# Substitutions in a nanobody modelled against a Gilvimarinus ATP-binding protein

Target, an ATP-binding protein from Gilvimarinus (possibly a single domain of it): MQYRLYRPRELDDLSARLAALVEAGELPEALVSDIMVIVDELLSNLLKYGGGSFLNIELQRENETIELLCRDDGSPFNPLKNERPNLDLPIEQREIGGLGIELILTLTARQHYWREREYNRLLLTLPIPQ

Starting nanobody (VHH): QVQLVESGGGSVQAGGSLRLSCAASGSVYSIDNAGWYRQAPGKQRELVAAITSRDYTYYADFVKGRFTISRDNAKNTVYLQMNSLKPEDTAVYYCKADIGLLERPGGVYYYWGQGTQVTVSS

This is the structural model for those sequences.
Amino acid sequence: MQYRLYRPRELDDLSARLAALVEAGELPEALVSDIMVIVDELLSNLLKYGGGSFLNIELQRENETIELLCRDDGSPFNPLKNERPNLDLPIEQREIGGLGIELILTLTARQHYWREREYNRLLLTLPIPQ
Amino acid sequence: QVQLVESGGGSVQAGGSLRLSCAASGSVYSIDNAGWYRQAPGKQRELVAAITSRDYTYYADFVKGRFTISRDNAKNTVYLQMNSLKPEDTAVYYCKADIGLLERPGGVYYYWGQGTQVTVSS
Repeated sequence: MQYRLYRPRELDDLSARLAALVEAGELPEALVSDIMVIVDELLSNLLKYGGGSFLNIELQRENETIELLCRDDGSPFNPLKNERPNLDLPIEQREIGGLGIELILTLTARQHYWREREYNRLLLTLPIPQ
Repeated sequence: QVQLVESGGGSVQAGGSLRLSCAASGSVYSIDNAGWYRQAPGKQRELVAAITSRDYTYYADFVKGRFTISRDNAKNTVYLQMNSLKPEDTAVYYCKADIGLLERPGGVYYYWGQGTQVTVSS
């Protein structure tokens, strides 16, 4: 399954498409909210400061995992290195890595970022529950 | 400039309920992601629940079905409703949020609250 998002309202359409995959037996129901959390974070980052116009996602089922392939046309940005310091606080009160990256790391077993010429690429591996 | 202030902690008997609040004050433009962590004595801080900017939620397995995260953007406040509490839920609970600042549009900054104690007696 491939889907392209341009704006936040399309998250509702993605949610409906994931529900259809669950009904078809192609996606474990338990992963729907996990995928939506991840895609919401990636799209929010892109639109807020990435300067891009779209986020493309692809779901591929492997034997024990769902592979989530992401591509966007934003400026180079590795979400796994999300270091936005709070300049209003002393450095010892600033958290390295936000809640968004922690959610990605919590929900996925493997993460791989690379930059193609004009695109950010992110491969996320979601384990299929039991 | 920005502070996250937790409230609503306290002591309760097992089976009881508590509602935690985390209010963001200062030059807040938006709360994006928000979450609750807990830390029991001698243990590492662990993520309990989170809510995204579009209200998608995450719950740790040890709290699914018992806790509910929510938020009120008009009040810049995040909530954790804790039901069916167990002694194992005893911990200091911390709020963490990704905050957009009024004076720096397009930037997102990370803040922690000071923590609030939750004690569940058997």

The site combined helical surface with a glycine-rich loop. The target's helices presented acidic D40, E41 and E102, basic K48, and nonpolar residues including M36, V37, L99, L103 and L107, while the loop exposed backbone groups from E95 to G98. Both chains are numbered sequentially, without an antibody numbering scheme.

Nothing was assayed; all structures and effects on binding were model predictions. Each variant was built from and compared with the best design so far, termed the incumbent.

## 1. N33R/Y58L

Predicted affinity decreased with N33R/Y58L, and the starting design remained the incumbent. In CDR1, N33 had hydrogen-bonded to target E41 and rested against L99. Arginine formed a salt bridge with E41 and a hydrogen bond to target N45, but brought its positive charge near target K48. In CDR2, Y58 had covered target L103, T106 and L107, whereas leucine reached only L107. The nanobody also shifted, losing contacts elsewhere. Charge repulsion and reduced packing were both plausible causes.

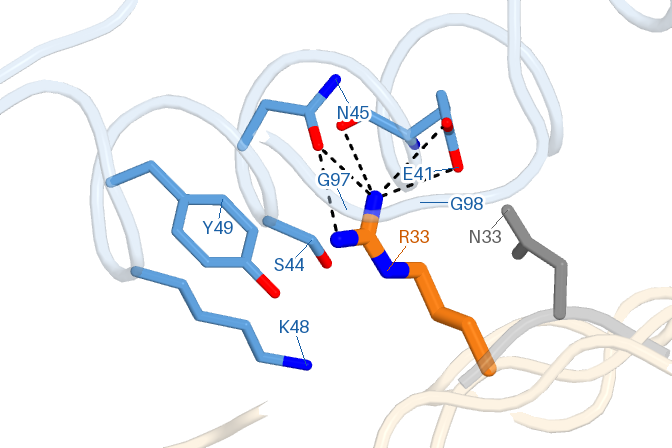
N33R, with the old side chain in gray, the new one in orange, and target residues including E41, N45 and K48 in blue. In every panel, a dashed line is a polar contact in that particular model; a bond that most other predictions lack is treated as absent in the text.

## 2. G100E

G100E was predicted to boost binding and was carried forward. The CDR3 glycine had made no stable contact, and glutamate only grazed target K48. Elsewhere, binder Y110 gained a hydrogen bond to the backbone of target I96. Attraction between the carboxylate and the lysine may have helped, although so marginal a contact did not fully explain the gain.

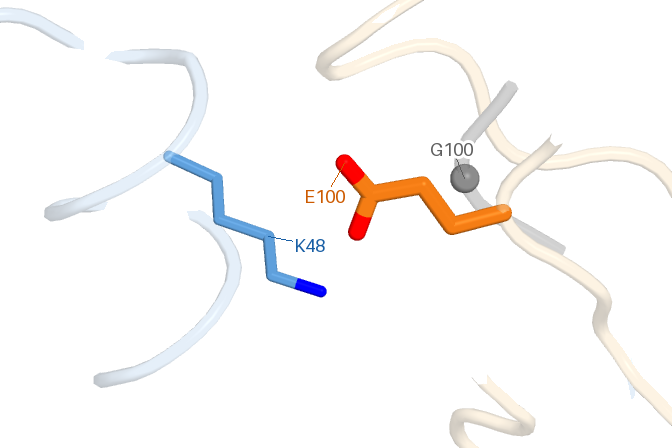
The binder's G100E substitution with target K48.

## 3. T52E/Y56E

T52E/Y56E gave a far poorer predicted binder and was rejected. Both CDR2 residues had engaged target D40: T52 hydrogen-bonded to it and touched V37, while Y56 lay across target L11, M36, V37 and D40. The variant could not be placed reliably on the target. Adding carboxylates beside an aspartate and a nonpolar patch probably brought repulsion and a cost of shedding water, but neither substitution was tested alone.

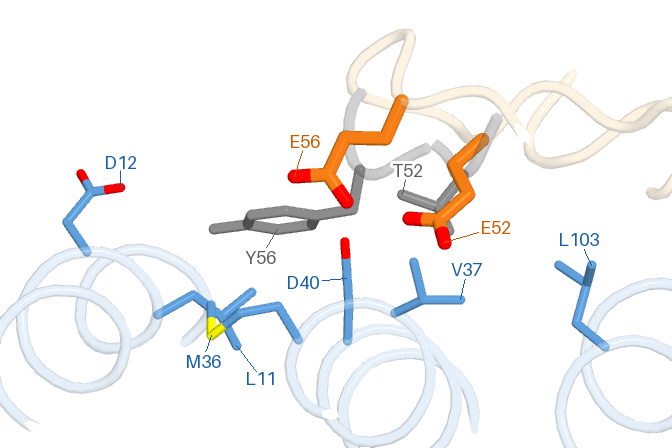
T52E/Y56E with target L11, D12, M36, V37, D40 and L103.

## 4. A50L

A50L was computed to be strongly unfavorable, so the incumbent stood. The methyl group of A50 in CDR2 had sat against target L103, and with leucine no dependable binding orientation emerged. A nonpolar neighbor does not guarantee room for a larger nonpolar side chain, and crowding was the likely explanation.

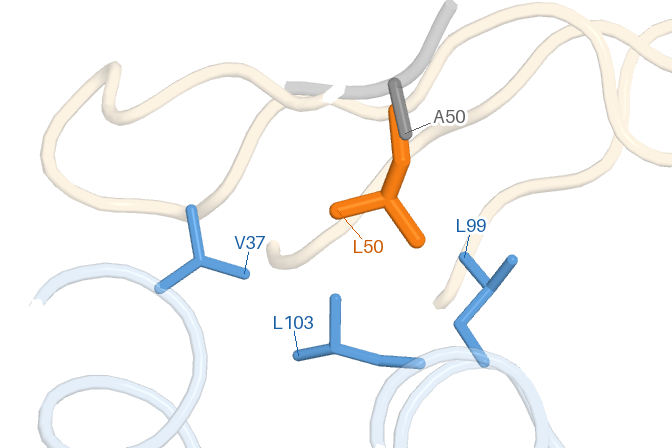
A50L with target V37, L99 and L103.

## 5. N33Y/Y111W

With N33Y/Y111W, predicted affinity decreased sharply, and neither substitution was kept. Y33 hydrogen-bonded to the side chain and backbone of target E41 and extended its packing beyond L99 to target G100 and L103. In CDR3, tryptophan gave up the hydrogen bond and packing that Y111 had made with target Q93. Binder K96 also lost its bond to the backbone of target G97.

These changes did not readily account for so large a decrease. The ring at position 33 may have been too bulky despite its added contacts, but its effect was not isolated.

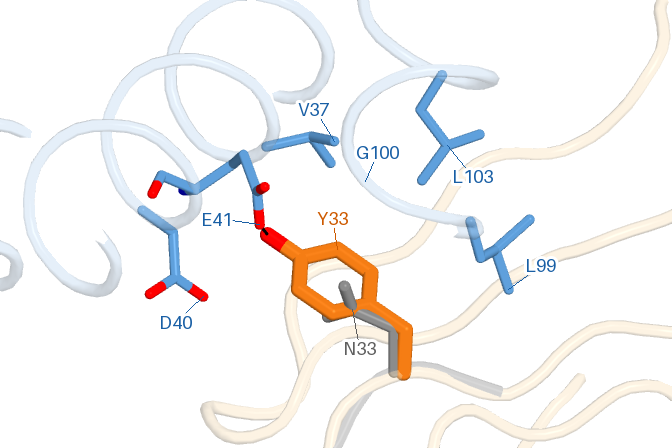
N33Y among target residues including E41, L99, G100 and L103.

## 6. R104T

R104T left predicted affinity essentially unchanged and was not adopted. The CDR3 arginine had only brushed target L89 and P90, and threonine made no persistent contact. Binder D98 gained packing against target G98 and L99, while binder K96 and Y110 lost their hydrogen bonds to the backbone of target G97 and I96, respectively. The arginine appeared to contribute little in this background.

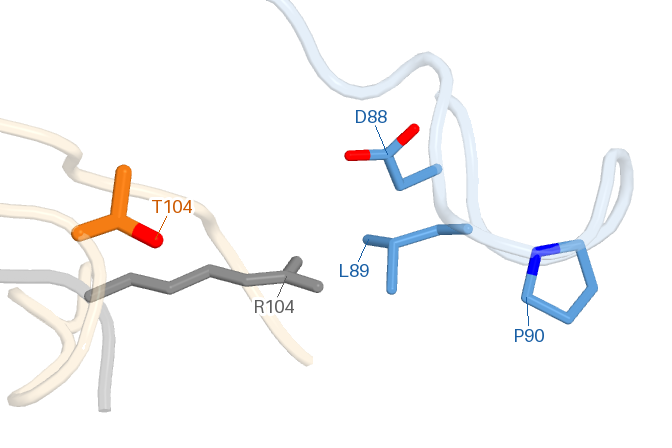
R104T with target D88, L89 and P90.

## 7. Y58L

On its own, Y58L was predicted to diminish binding, and tyrosine was retained. As in variant 1, leucine touched target L107 but no longer reached L103 or T106. The bond from binder Y110 to target I96 also disappeared, although variant 6 had tolerated that loss. The broad aromatic ring therefore seemed to cover this helical face better than a shorter, branched chain, which could also explain at least part of variant 1.

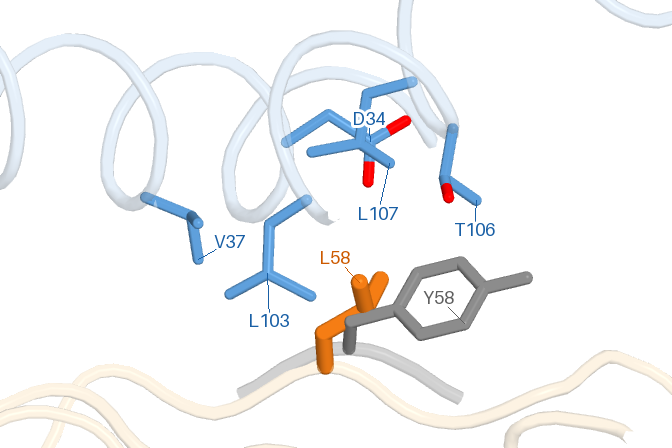
Y58L with target residues including L103, T106 and L107.

## 8. Y111F

Y111F was computed to be about neutral, and the incumbent was kept. Removing the hydroxyl ended this CDR3 residue's hydrogen bond and packing with target Q93, and binder Y110 again lost its bond to target I96. The Q93 contact thus appeared dispensable. This cast some suspicion on N33Y in variant 5, although tryptophan at 111 might have carried a cost of its own.

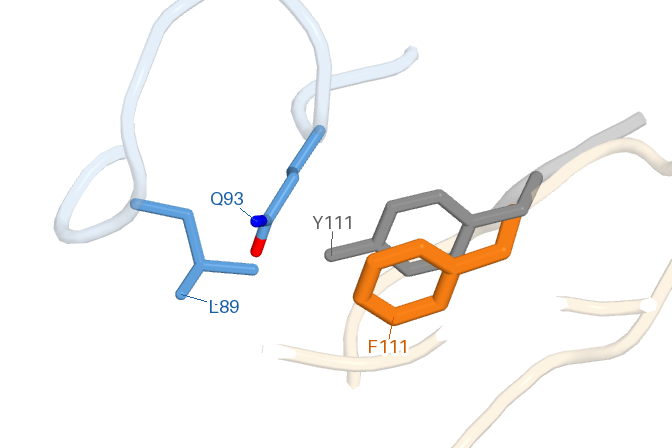
Y111F with target L89 and Q93.

## 9. D32E/Y110A

D32E/Y110A produced a better predicted binder, and both substitutions joined G100E in the incumbent. In CDR1, glutamate preserved the aspartate's salt bridge with target K48. In CDR3, Y110 had lain over target E95, G97 and G98 and hydrogen-bonded to the loop's backbone. Alanine touched only E95, pairing with it backbone to backbone.

Neighboring contacts reorganized. Binder V108 formed a main-chain hydrogen bond with target G97, and binder D98 packed against G97 and bonded to the backbone of target G98, while binder K96 lost its bond to G97. Removing the ring may have let the two loops fit together more closely, but a contribution from the longer acid at 32 could not be excluded.

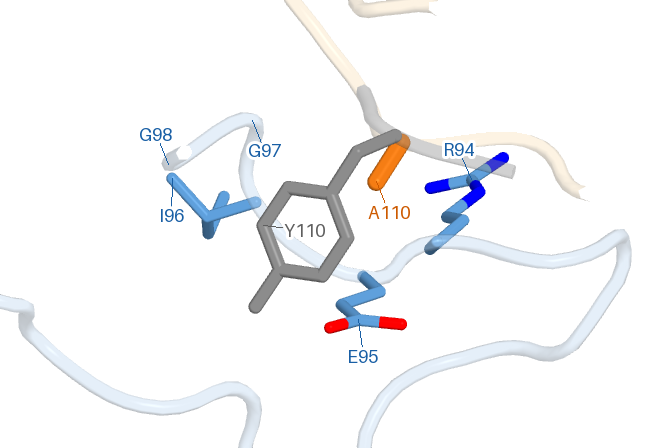
Y110A with the target segment from R94 to G98.

## 10. Y56W

Predicted binding was much the same with Y56W, which was not carried forward. Tryptophan preserved the tyrosine's packing against target M36, V37 and D40 and exchanged contact with L11 for S15. This surface seemed to accept either aromatic ring without rewarding the larger one.

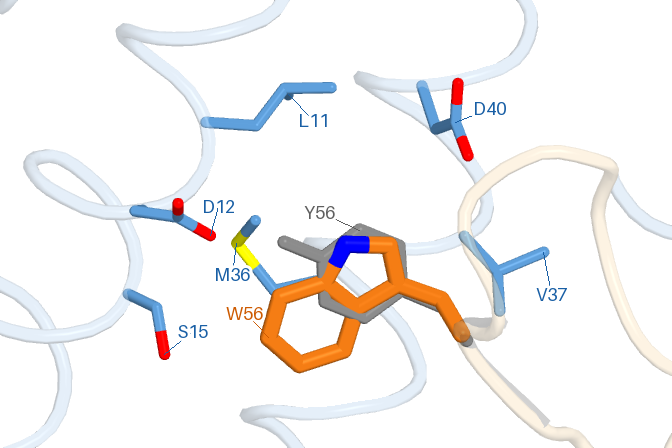
Y56W with target L11, D12, S15, M36, V37 and D40.

## 11. D98K

The charge reversal D98K was predicted to diminish binding greatly and was discarded. The CDR3 aspartate had hydrogen-bonded to the backbone of target G98 and L99, where the loop entered a helix. Lysine instead formed a salt bridge with target E41 and hydrogen bonds to S44 and N45. The nanobody moved, and although CDR2 gained some contacts, binder A50 left target L103 and binder Y56 left target V37 and D40.

A carboxylate can accept hydrogen bonds from the exposed amides at the start of a helix, which lysine's side chain cannot do. Losing that anchor probably outweighed the new salt bridge.

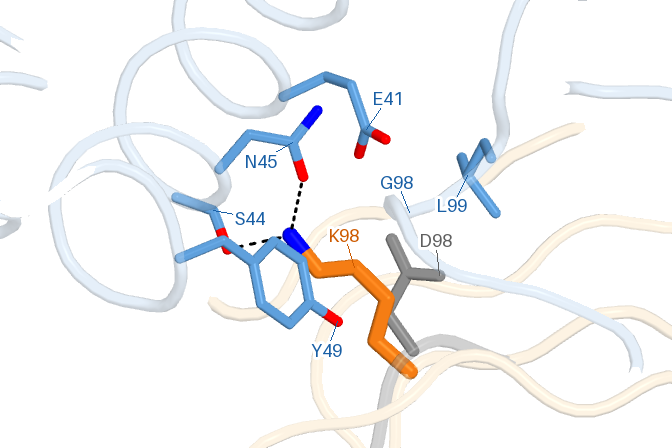
D98K, with the old binder superimposed on the new pose, among target residues including E41, S44, N45, G98 and L99.

## 12. R54H

Predicted affinity increased with R54H, which entered the incumbent. Histidine kept the CDR2 arginine's packing against target P8, L11 and D40 and added hydrogen bonds to D40 through both its side chain and its backbone. Nearby, binder T52 gained packing against D40, and binder Y56 gained a hydrogen bond to target D12. The compact ring may have seated CDR2 more snugly, a fit that apparently mattered more than arginine's positive charge, even beside an acid.

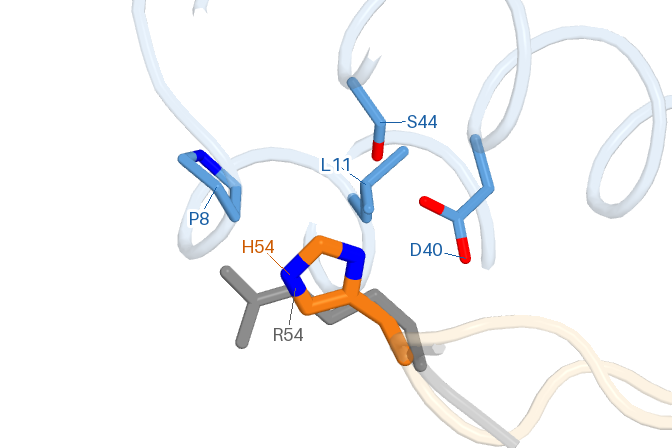
R54H with target P8, L11, D40 and S44.

## 13. V108A

V108A gave a comparable predicted binder, so valine stayed. Alanine lost the packing against target K48 but kept the main-chain pairing with target G97, and its backbone also bonded to target Y49. Among other exchanges, binder K96 gained a salt bridge with target E95, while binder D98 lost its bond to target G98. Either the changes offset one another or this CDR3 position acted mainly through its backbone.

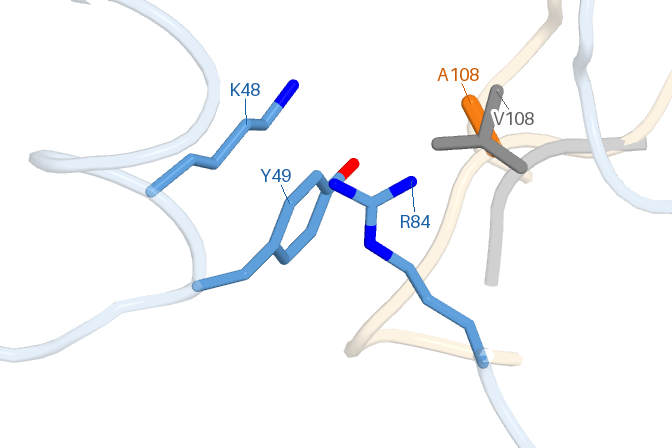
V108A with target K48, Y49 and R84.

## 14. D55N

D55N had no appreciable effect on predicted affinity and was not retained. The CDR2 aspartate had been at the limit of contact with target D40, and asparagine made no consistent contact. Removing a charge near another acid might have relieved repulsion, but this position was probably too peripheral to benefit.

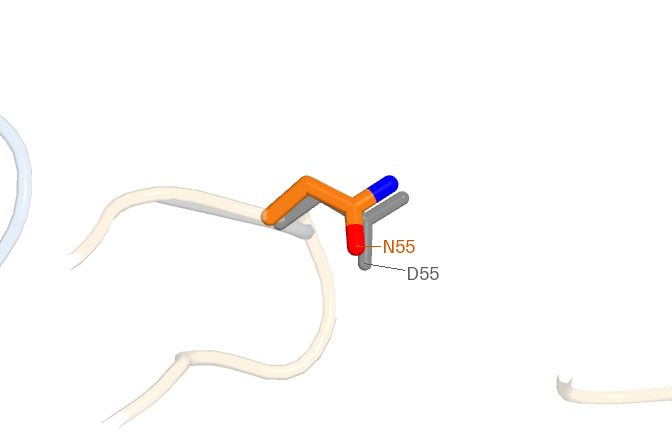
D55N, with no target residue near enough to be drawn.

## 15. L101N

L101N was computed to be roughly neutral, leaving the incumbent in place. The CDR3 leucine had made only glancing contact with target R94, and asparagine did not engage the target steadily. Tolerance of this nonpolar-to-polar change suggested a side chain outside the core of the interface.

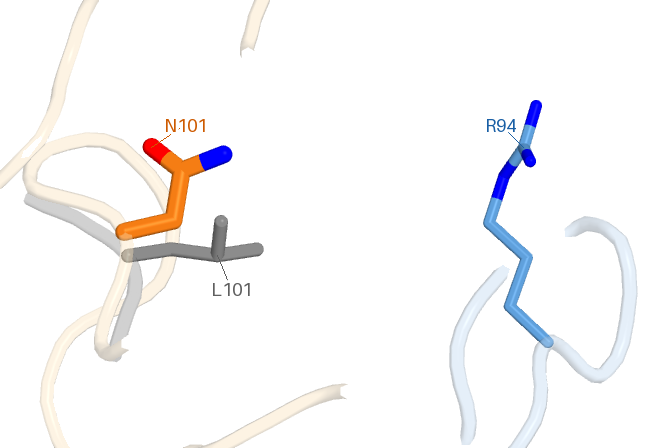
L101N with target R94.

## Final design

The best design carried D32E/R54H/G100E/Y110A. It was a far better predicted binder than the starting nanobody, and its interface was modelled with confidence. In this complex, binder E100 joined E32 in forming a salt bridge with target K48.

Final sequence: QVQLVESGGGSVQAGGSLRLSCAASGSVYSIENAGWYRQAPGKQRELVAAITSHDYTYYADFVKGRFTISRDNAKNTVYLQMNSLKPEDTAVYYCKADIELLERPGGVYAYWGQGTQVTVSS

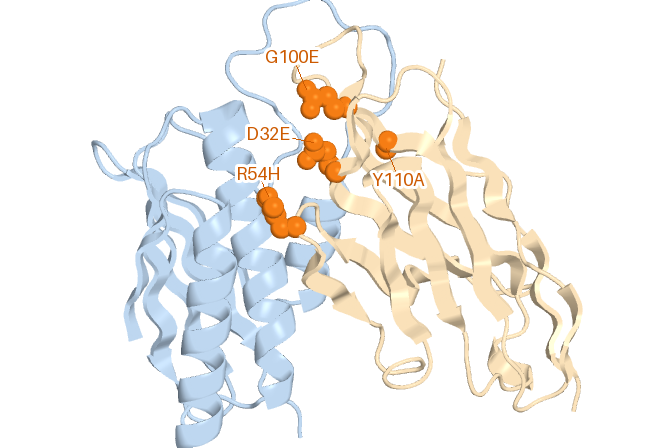
The final complex, with the target in pale blue, the binder in pale orange, and side chains that differ from the start as orange spheres.

## What the predictions favored

Against the target's helices, the predictions favored a closely fitting CDR2. This meant a small residue at binder position 50 against target L103, and compact hydrogen-bonding residues, T52 and H54, at target D40. Either tyrosine or tryptophan at 56 covered target M36 and V37, and tyrosine at 58 spanned target L103, T106 and L107. Binder N33 and framework Y37 supplied hydrogen bonds to target E41 and E102, respectively, although N33 was never varied alone and Y37 was never varied.

Near target K48, the favored design placed acids at binder positions 32 and 100. Along the glycine-rich loop it recognized the target's backbone, through an aspartate at binder position 98 and main-chain pairing at 108 and 110. A small side chain suited 110, at least in combination with D32E. The single substitutions at binder positions 55, 101, 104, 108 and 111 made little predicted difference.

The predictions argued against extra bulk at binder position 50, leucine in place of the ring at 58, and a positive charge at 98. On the weaker evidence of paired substitutions, they also discouraged acids at 52 and 56 and large residues at 33.